Side-chain chemistry at a nanobody interface with a bacterial ASCH domain-containing protein

A site that mixes charged and nonpolar groups asks a binder to cover the greasy surface without stranding the charges away from water. The bacterial ASCH domain-containing protein considered here posed this problem across a stretch of helix and the loops nearby. All structures were computed, and every outcome reflects a prediction about the interface, not a measured affinity.

The target sequence was: MRRMSFALTKEQVKNQSKNVTRRQGWANLKPGDLVQPVEKCMGLKKGEKQKLIGGPIRILSNRPEPVDAIRISKNECVREGFPDWTAREFIALYCATNKIKPGDTCNRIHFEYVNPL

The starting nanobody was: QVQLVESGGALVQPGGSLRLSCAASGFILGDLSARWYRQAPGKEREWVARIFYIVGETSYEDSVKGRFTISRDDARNTVYLQMNSLKPEDTAVYYCAKSYTTGDGGFKTSWGQGTQVTVSS

Modelled complex:
Amino acid sequence: MRRMSFALTKEQVKNQSKNVTRRQGWANLKPGDLVQPVEKCMGLKKGEKQKLIGGPIRILSNRPEPVDAIRISKNECVREGFPDWTAREFIALYCATNKIKPGDTCNRIHFEYVNPL
Amino acid sequence: QVQLVESGGALVQPGGSLRLSCAASGFILGDLSARWYRQAPGKEREWVARIFYIVGETSYEDSVKGRFTISRDDARNTVYLQMNSLKPEDTAVYYCAKSYTTGDGGFKTSWGQGTQVTVSS
Repeated sequence: MRRMSFALTKEQVKNQSKNVTRRQGWANLKPGDLVQPVEKCMGLKKGEKQKLIGGPIRILSNRPEPVDAIRISKNECVREGFPDWTAREFIALYCATNKIKPGDTCNRIHFEYVNPL
Repeated sequence: QVQLVESGGALVQPGGSLRLSCAASGFILGDLSARWYRQAPGKEREWVARIFYIVGETSYEDSVKGRFTISRDDARNTVYLQMNSLKPEDTAVYYCAKSYTTGDGGFKTSWGQGTQVTVSS
């Protein structure tokens, strides 16, 4: 089972309010795949274990789209775990973090929680 | 736990100016954004201004552009809203919100309790 880091949105995965994540480099996930959320995938010290965030998530869809396509739906920021943010704010954060431009492609991954709260 | 306290609300005449402050206490690893909202009696809370720290951008609701300025003082952990050319329709309770990272890298948003601004002759 692949492990996916949710550092910035770890609380939103813990409380299960997030069900979409946009990623660079996760193009191989397919509907039905199981993924284990973790707090940290990189920078682990020797002997340090990854902290799990709840149980597995199931992938519902994975599609390529421009980052700025988030503007098309009012609820996308809510699904990303940023309910009080505008699409412009999300785009700025995502692009700065990943060092890309708003027109660049990301993978929009929609998922569900296997064990809902 | 981060707490936000707004201050600076007052009664002023039309055309007057006020500066609102939003002071943060508690541990913040890094600031992401700060925002001002307002709520007039019987109305929904509306966004007024924001500063987005990652790219240093500010933006404003159309009715306040050119009159209001959001700014920050990092040494005091304080966000400001400078309000000039105040109008009766600016009368509201003003709320500050901050989004920030915590010590383990997560993201949270905190809200203040509000400060009353009244613009009346």

Residues are numbered sequentially along each chain, not by an antibody scheme. Initially, the binder's CDR1 faced target loop residues Asp84 and Trp85, CDR2 lay against the target helix bearing Arg88, Glu89, Ala92 and Leu93, and CDR3 reached target Leu8, Lys10 and Phe82. Each step made one binder mutation in the running best, which was replaced only if outranked.

The first step, p.Arg50His, altered a CDR2 arginine that lay against target Glu89 and formed a salt bridge with it. In a word, the prediction was worse. The variant could not be placed with confidence, although a shorter, mostly uncharged histidine would probably not preserve the ion pair.

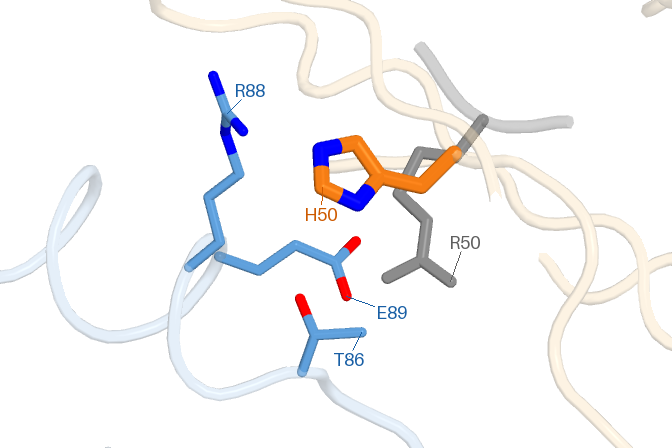
Binder p.Arg50His beside target Thr86, Arg88 and Glu89, with the old side chain gray, the new one orange and target residues blue. Each close-up shows one of several predicted models, with close polar atoms joined by dashes; only those that persist from model to model count as bonds in the text.

In CDR3, p.Gly106Leu added a side chain where glycine had only grazed target Ala7, Leu8 and Lys10. Predicted binding strength seemed lower than for the running best. No reliable pose emerged; the loop may have needed glycine's small size or backbone freedom.

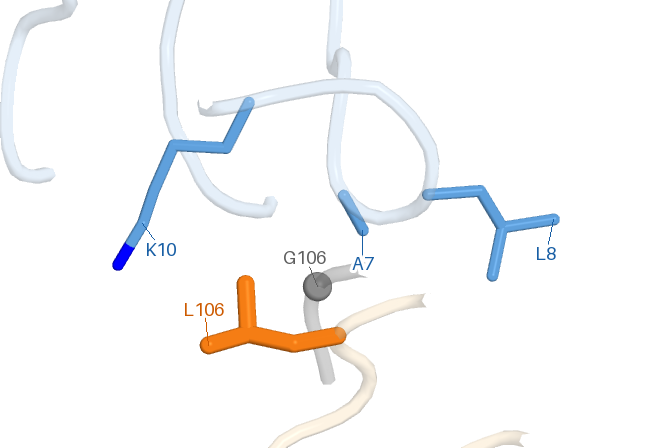
Binder p.Gly106Leu with target Ala7, Leu8 and Lys10.

The mutation p.Phe107Tyr changed a CDR3 residue that rested on target Leu8, Gln12 and Phe82, with backbone hydrogen bonds to Leu8 and Gln12. Modelled binding moved upward, and the variant became the running best. Tyrosine kept the packing and the Leu8 bond, lost the Gln12 bond and gained one to the backbone of target Gly81. Its hydroxyl plausibly added a polar anchor while the ring stayed seated.

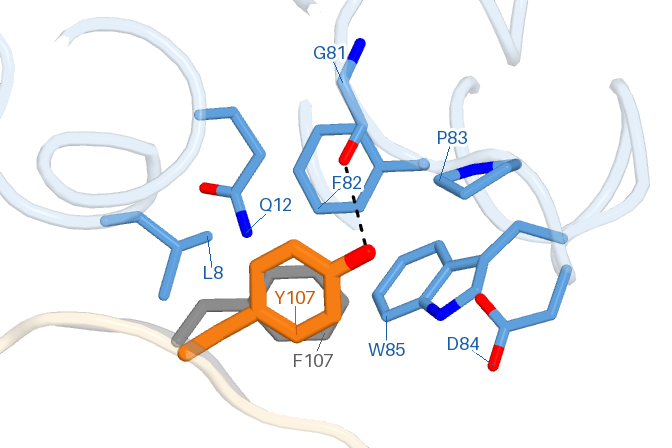
Binder p.Phe107Tyr with target Leu8, Gln12, Gly81 and Phe82.

In CDR1, p.Ser33Leu replaced a serine in marginal contact with target Trp85 and Glu89. The variant was predicted to outperform the running best and was carried forward. Leucine packed against both residues, probably filling spare space. Elsewhere, binder Ile54 shifted from target Leu93 to Ala96, and binder Glu57 lost its salt bridge to target Arg88, which now lay near the like charge of binder Arg50.

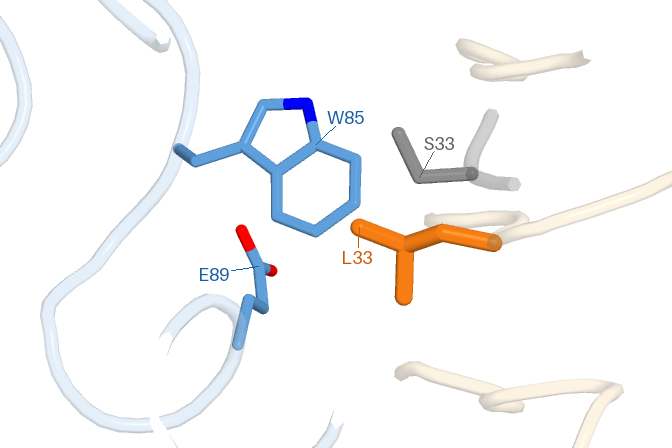
Binder p.Ser33Leu with target Trp85 and Glu89.

The step p.Arg50Asn removed that arginine, which sat close to target Arg88 while pairing with target Glu89. The computed verdict was worse. Asparagine hydrogen-bonded to Glu89, but a neutral bond apparently could not replace the salt bridge, even with the nearby repulsion relieved.

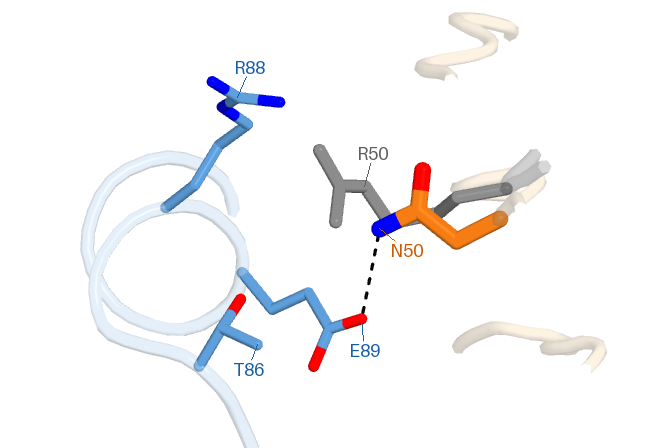
Binder p.Arg50Asn with target Thr86, Arg88 and Glu89.

In CDR2, p.Phe52Ile exchanged a ring that touched target Trp85, Ala92 and Leu93. Predicted binding strength appeared far higher, and this variant became the running best. Isoleucine settled against target Glu89 and Ala92. Binder Arg50 gained a hydrogen bond to target Thr86 and no longer crowded target Arg88, while binder Glu57 and Ile54 recovered their respective contacts with target Arg88 and Leu93. The smaller side chain may have let the whole loop fit the helix better.

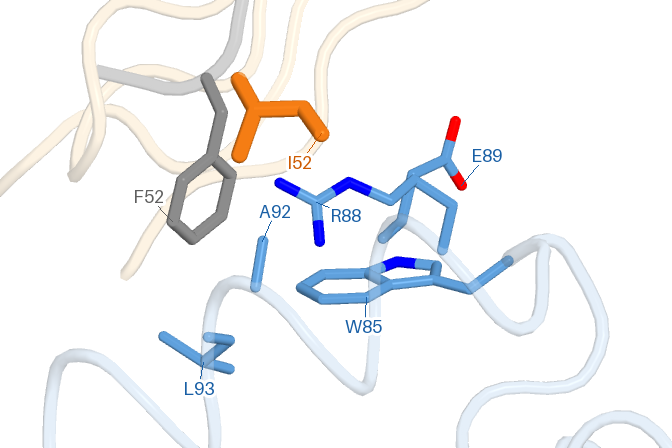
Binder p.Phe52Ile with target Trp85, Glu89, Ala92 and Leu93.

With p.Arg50Tyr, a ring replaced the arginine now bonded to target Thr86 and Glu89. Modelled binding moved sharply downward. Tyrosine lay against target Arg88, Glu89 and Ala92 but made neither polar link, and binder Glu57 also lost its salt bridge. Broader packing seemed a poor exchange for charge pairing.

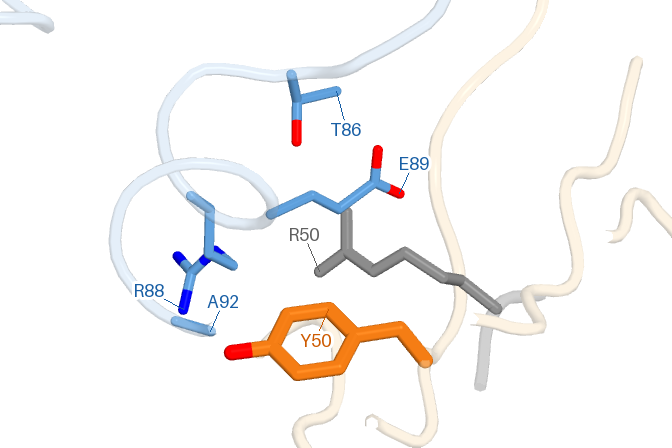
Binder p.Arg50Tyr with target Thr86, Arg88, Glu89 and Ala92.

The mutation p.Arg50Gln offered the arginine's partners, target Thr86 and Glu89, a flexible amide. The running best was expected to remain much the better binder. The variant's placement was uncertain, but the result was consistent with a need for arginine's charge and reach.

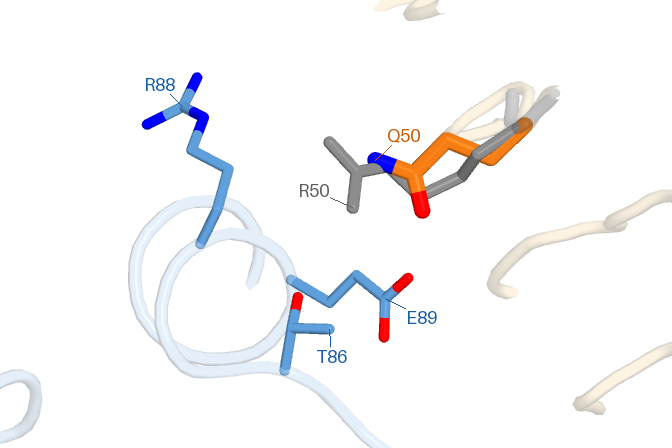
Binder p.Arg50Gln, laid onto the earlier design's pose, with target Thr86, Arg88 and Glu89.

In CDR3, p.Tyr107Val replaced the tyrosine that covered target Leu8 and Phe82 and bonded to the backbone of target Gly81. Put briefly, the prediction was far worse. Valine retained the backbone bond to Leu8 and touched both nonpolar residues, but the Gly81 bond disappeared. It probably also filled the space less completely.

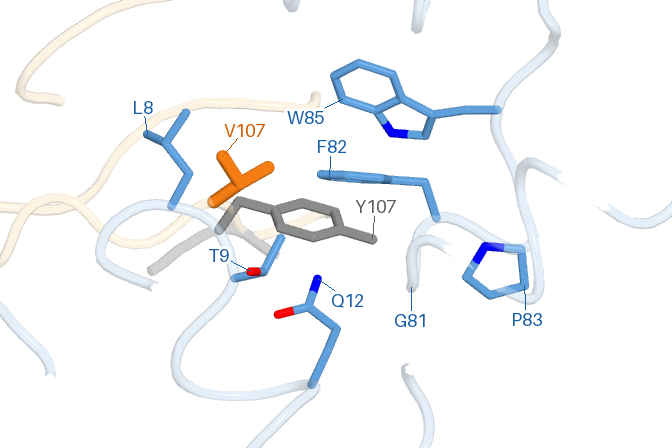
Binder p.Tyr107Val with target Leu8, Gly81 and Phe82.

The step p.Arg35Thr shortened a CDR1 residue that hydrogen-bonded to the backbone of target Asp84 and, by this stage, formed a salt bridge with target Glu89. Computed binding strength was far lower than for the running best. No dependable pose was obtained, but threonine presumably lacked the length and charge to link the target's loop and helix.

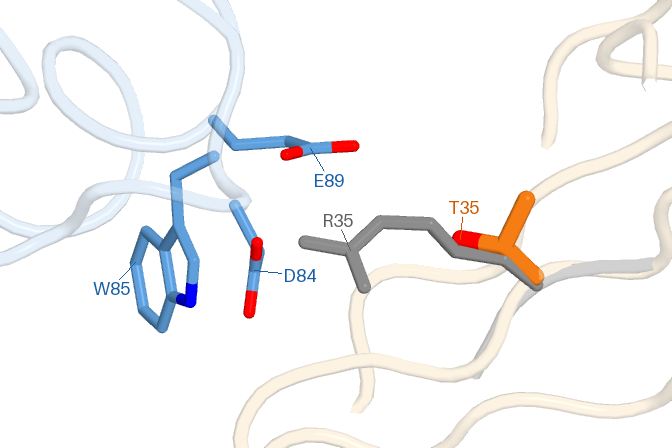
Binder p.Arg35Thr, laid onto the earlier design's pose, with target Asp84, Trp85 and Glu89.

Nearby, p.Leu33Val trimmed the leucine lying against target Trp85 and Glu89. Modelled binding moved neither clearly up nor down, so leucine was retained. Valine kept both contacts, suggesting that a smaller aliphatic group sufficed, although binder Leu32 lost touch with target Leu8 and binder Arg35 lost its bond to target Asp84.

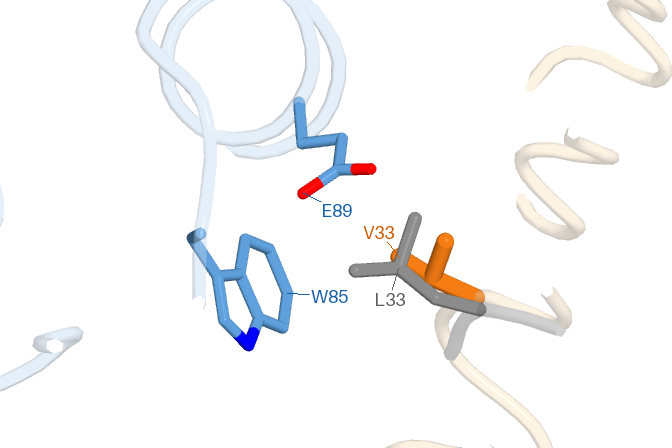
Binder p.Leu33Val with target Trp85 and Glu89.

The mutation p.Leu33Arg put a positive charge where leucine met target Trp85 and Glu89. The running best was predicted to stay the stronger binder by a wide margin. Arginine kept the packing, paired with Glu89 and bonded to the backbone of target Asp84, while binder Ser99 lost its hydrogen bond to Trp85. The new contacts did not explain the decline, though crowding another cation near binder Arg35 and Arg50 may have been costly.

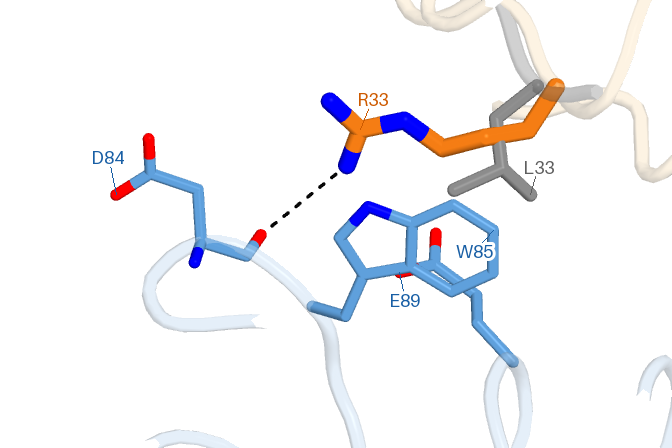
Binder p.Leu33Arg with target Asp84, Trp85 and Glu89.

In CDR3, p.Gly106Trp replaced the glycine that skimmed target Ala7, Leu8 and Lys10. The predicted outcome, in a word, was worse. Tryptophan leaned on target Lys10 and Glu11, but hydrogen bonds were lost from binder Asp104 to target Lys10 and from binder Arg50 to target Thr86. As with leucine, bulk here may have disturbed the loop's preferred shape.

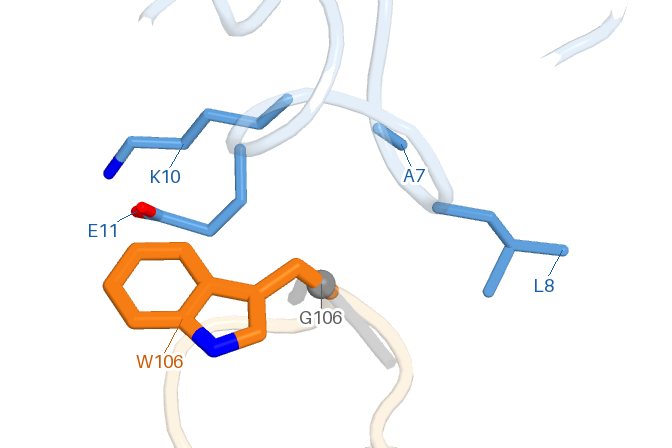
Binder p.Gly106Trp with target Ala7, Leu8, Lys10 and Glu11.

The step p.Tyr107Asn substituted a small amide for the tyrosine engaging target Leu8, Gly81 and Phe82. Expected binding strength fell far below that of the running best. Asparagine bonded to the backbones of Leu8 and Gly81 and touched Phe82, but no longer packed against Leu8. Taken with valine, this suggested that the aromatic ring mattered as well as the hydrogen bonds.

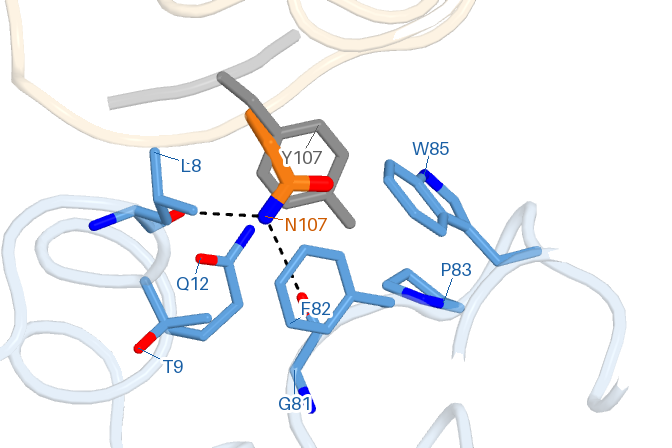
Binder p.Tyr107Asn with target Leu8, Gly81 and Phe82.

Also in CDR3, p.Ser99Asn enlarged a serine that touched target Trp85 and hydrogen-bonded to it. Modelled binding moved steeply downward. Asparagine stayed in contact without the bond, and binder Leu32 and Arg50 lost their respective links to target Leu8 and Thr86. The short hydroxyl probably met the indole in a geometry that the amide could not reproduce.

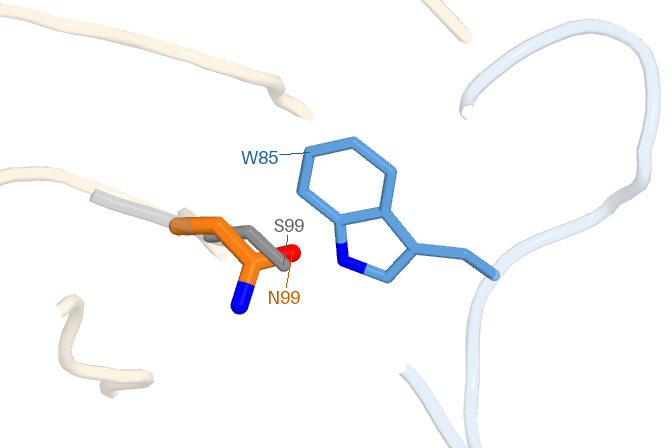
Binder p.Ser99Asn with target Trp85.

In CDR2, p.Glu57Tyr replaced the glutamate that formed a salt bridge with target Arg88. The running best was predicted to remain by far the better binder. Tyrosine rested against Arg88, while binder Arg50 again lay near that positive charge and lost its bond to target Thr86. The carboxylate may therefore have both held Arg88 and kept the two arginines apart.

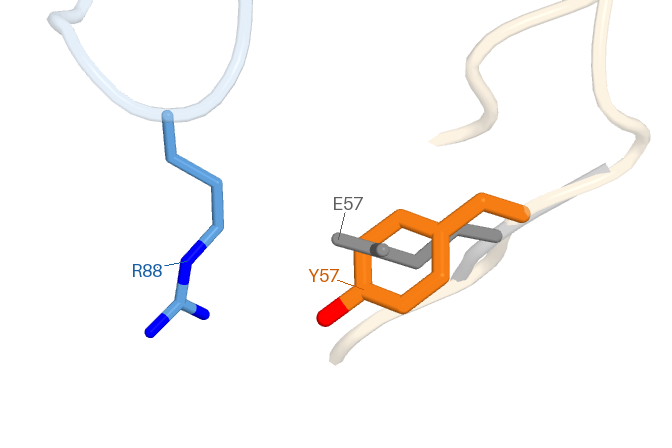
Binder p.Glu57Tyr with target Arg88.

The best design overall carried p.Ser33Leu, p.Phe52Ile and p.Phe107Tyr. It ranked far above the starting nanobody, and its interface was predicted with confidence.

Its sequence was: QVQLVESGGALVQPGGSLRLSCAASGFILGDLLARWYRQAPGKEREWVARIIYIVGETSYEDSVKGRFTISRDDARNTVYLQMNSLKPEDTAVYYCAKSYTTGDGGYKTSWGQGTQVTVSS

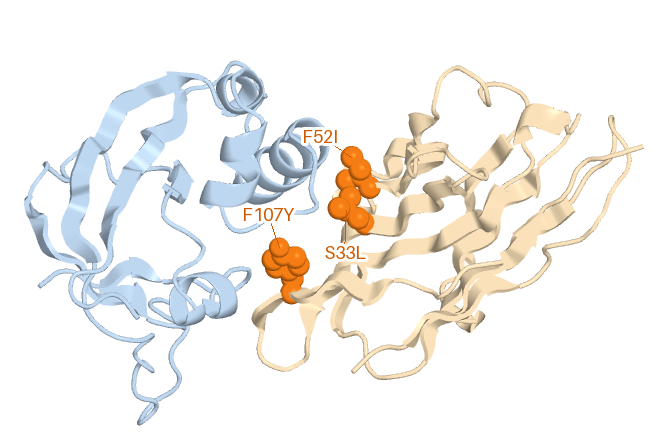
The whole final complex, with the target pale blue, the binder pale orange and the side chains that differ from the start as orange spheres.

Taken together, the predictions favored a binder that matched the charges on the target helix. Binder Arg35 and Arg50 both paired with target Glu89 and bonded to the adjoining loop, while binder Glu57 answered target Arg88. Beside this network they favored aliphatic packing, with leucine or valine at binder position 33 against target Trp85, and isoleucine over phenylalanine at binder position 52 against target Glu89 and Ala92. In the binder's CDR3 they favored the small hydroxyl of Ser99 for target Trp85, glycine at position 106, and tyrosine at position 107 to cover target Leu8 and Phe82 while bonding to target Gly81.

The changes to avoid, according to the same predictions, were neutral replacements at binder positions 35, 50 and 57, arginine at 33, a larger amide at 99, bulk at 106 and loss of the ring at 107. New contacts alone did not assure better predicted binding, which appeared to depend on how well each side chain fitted with the interactions around it.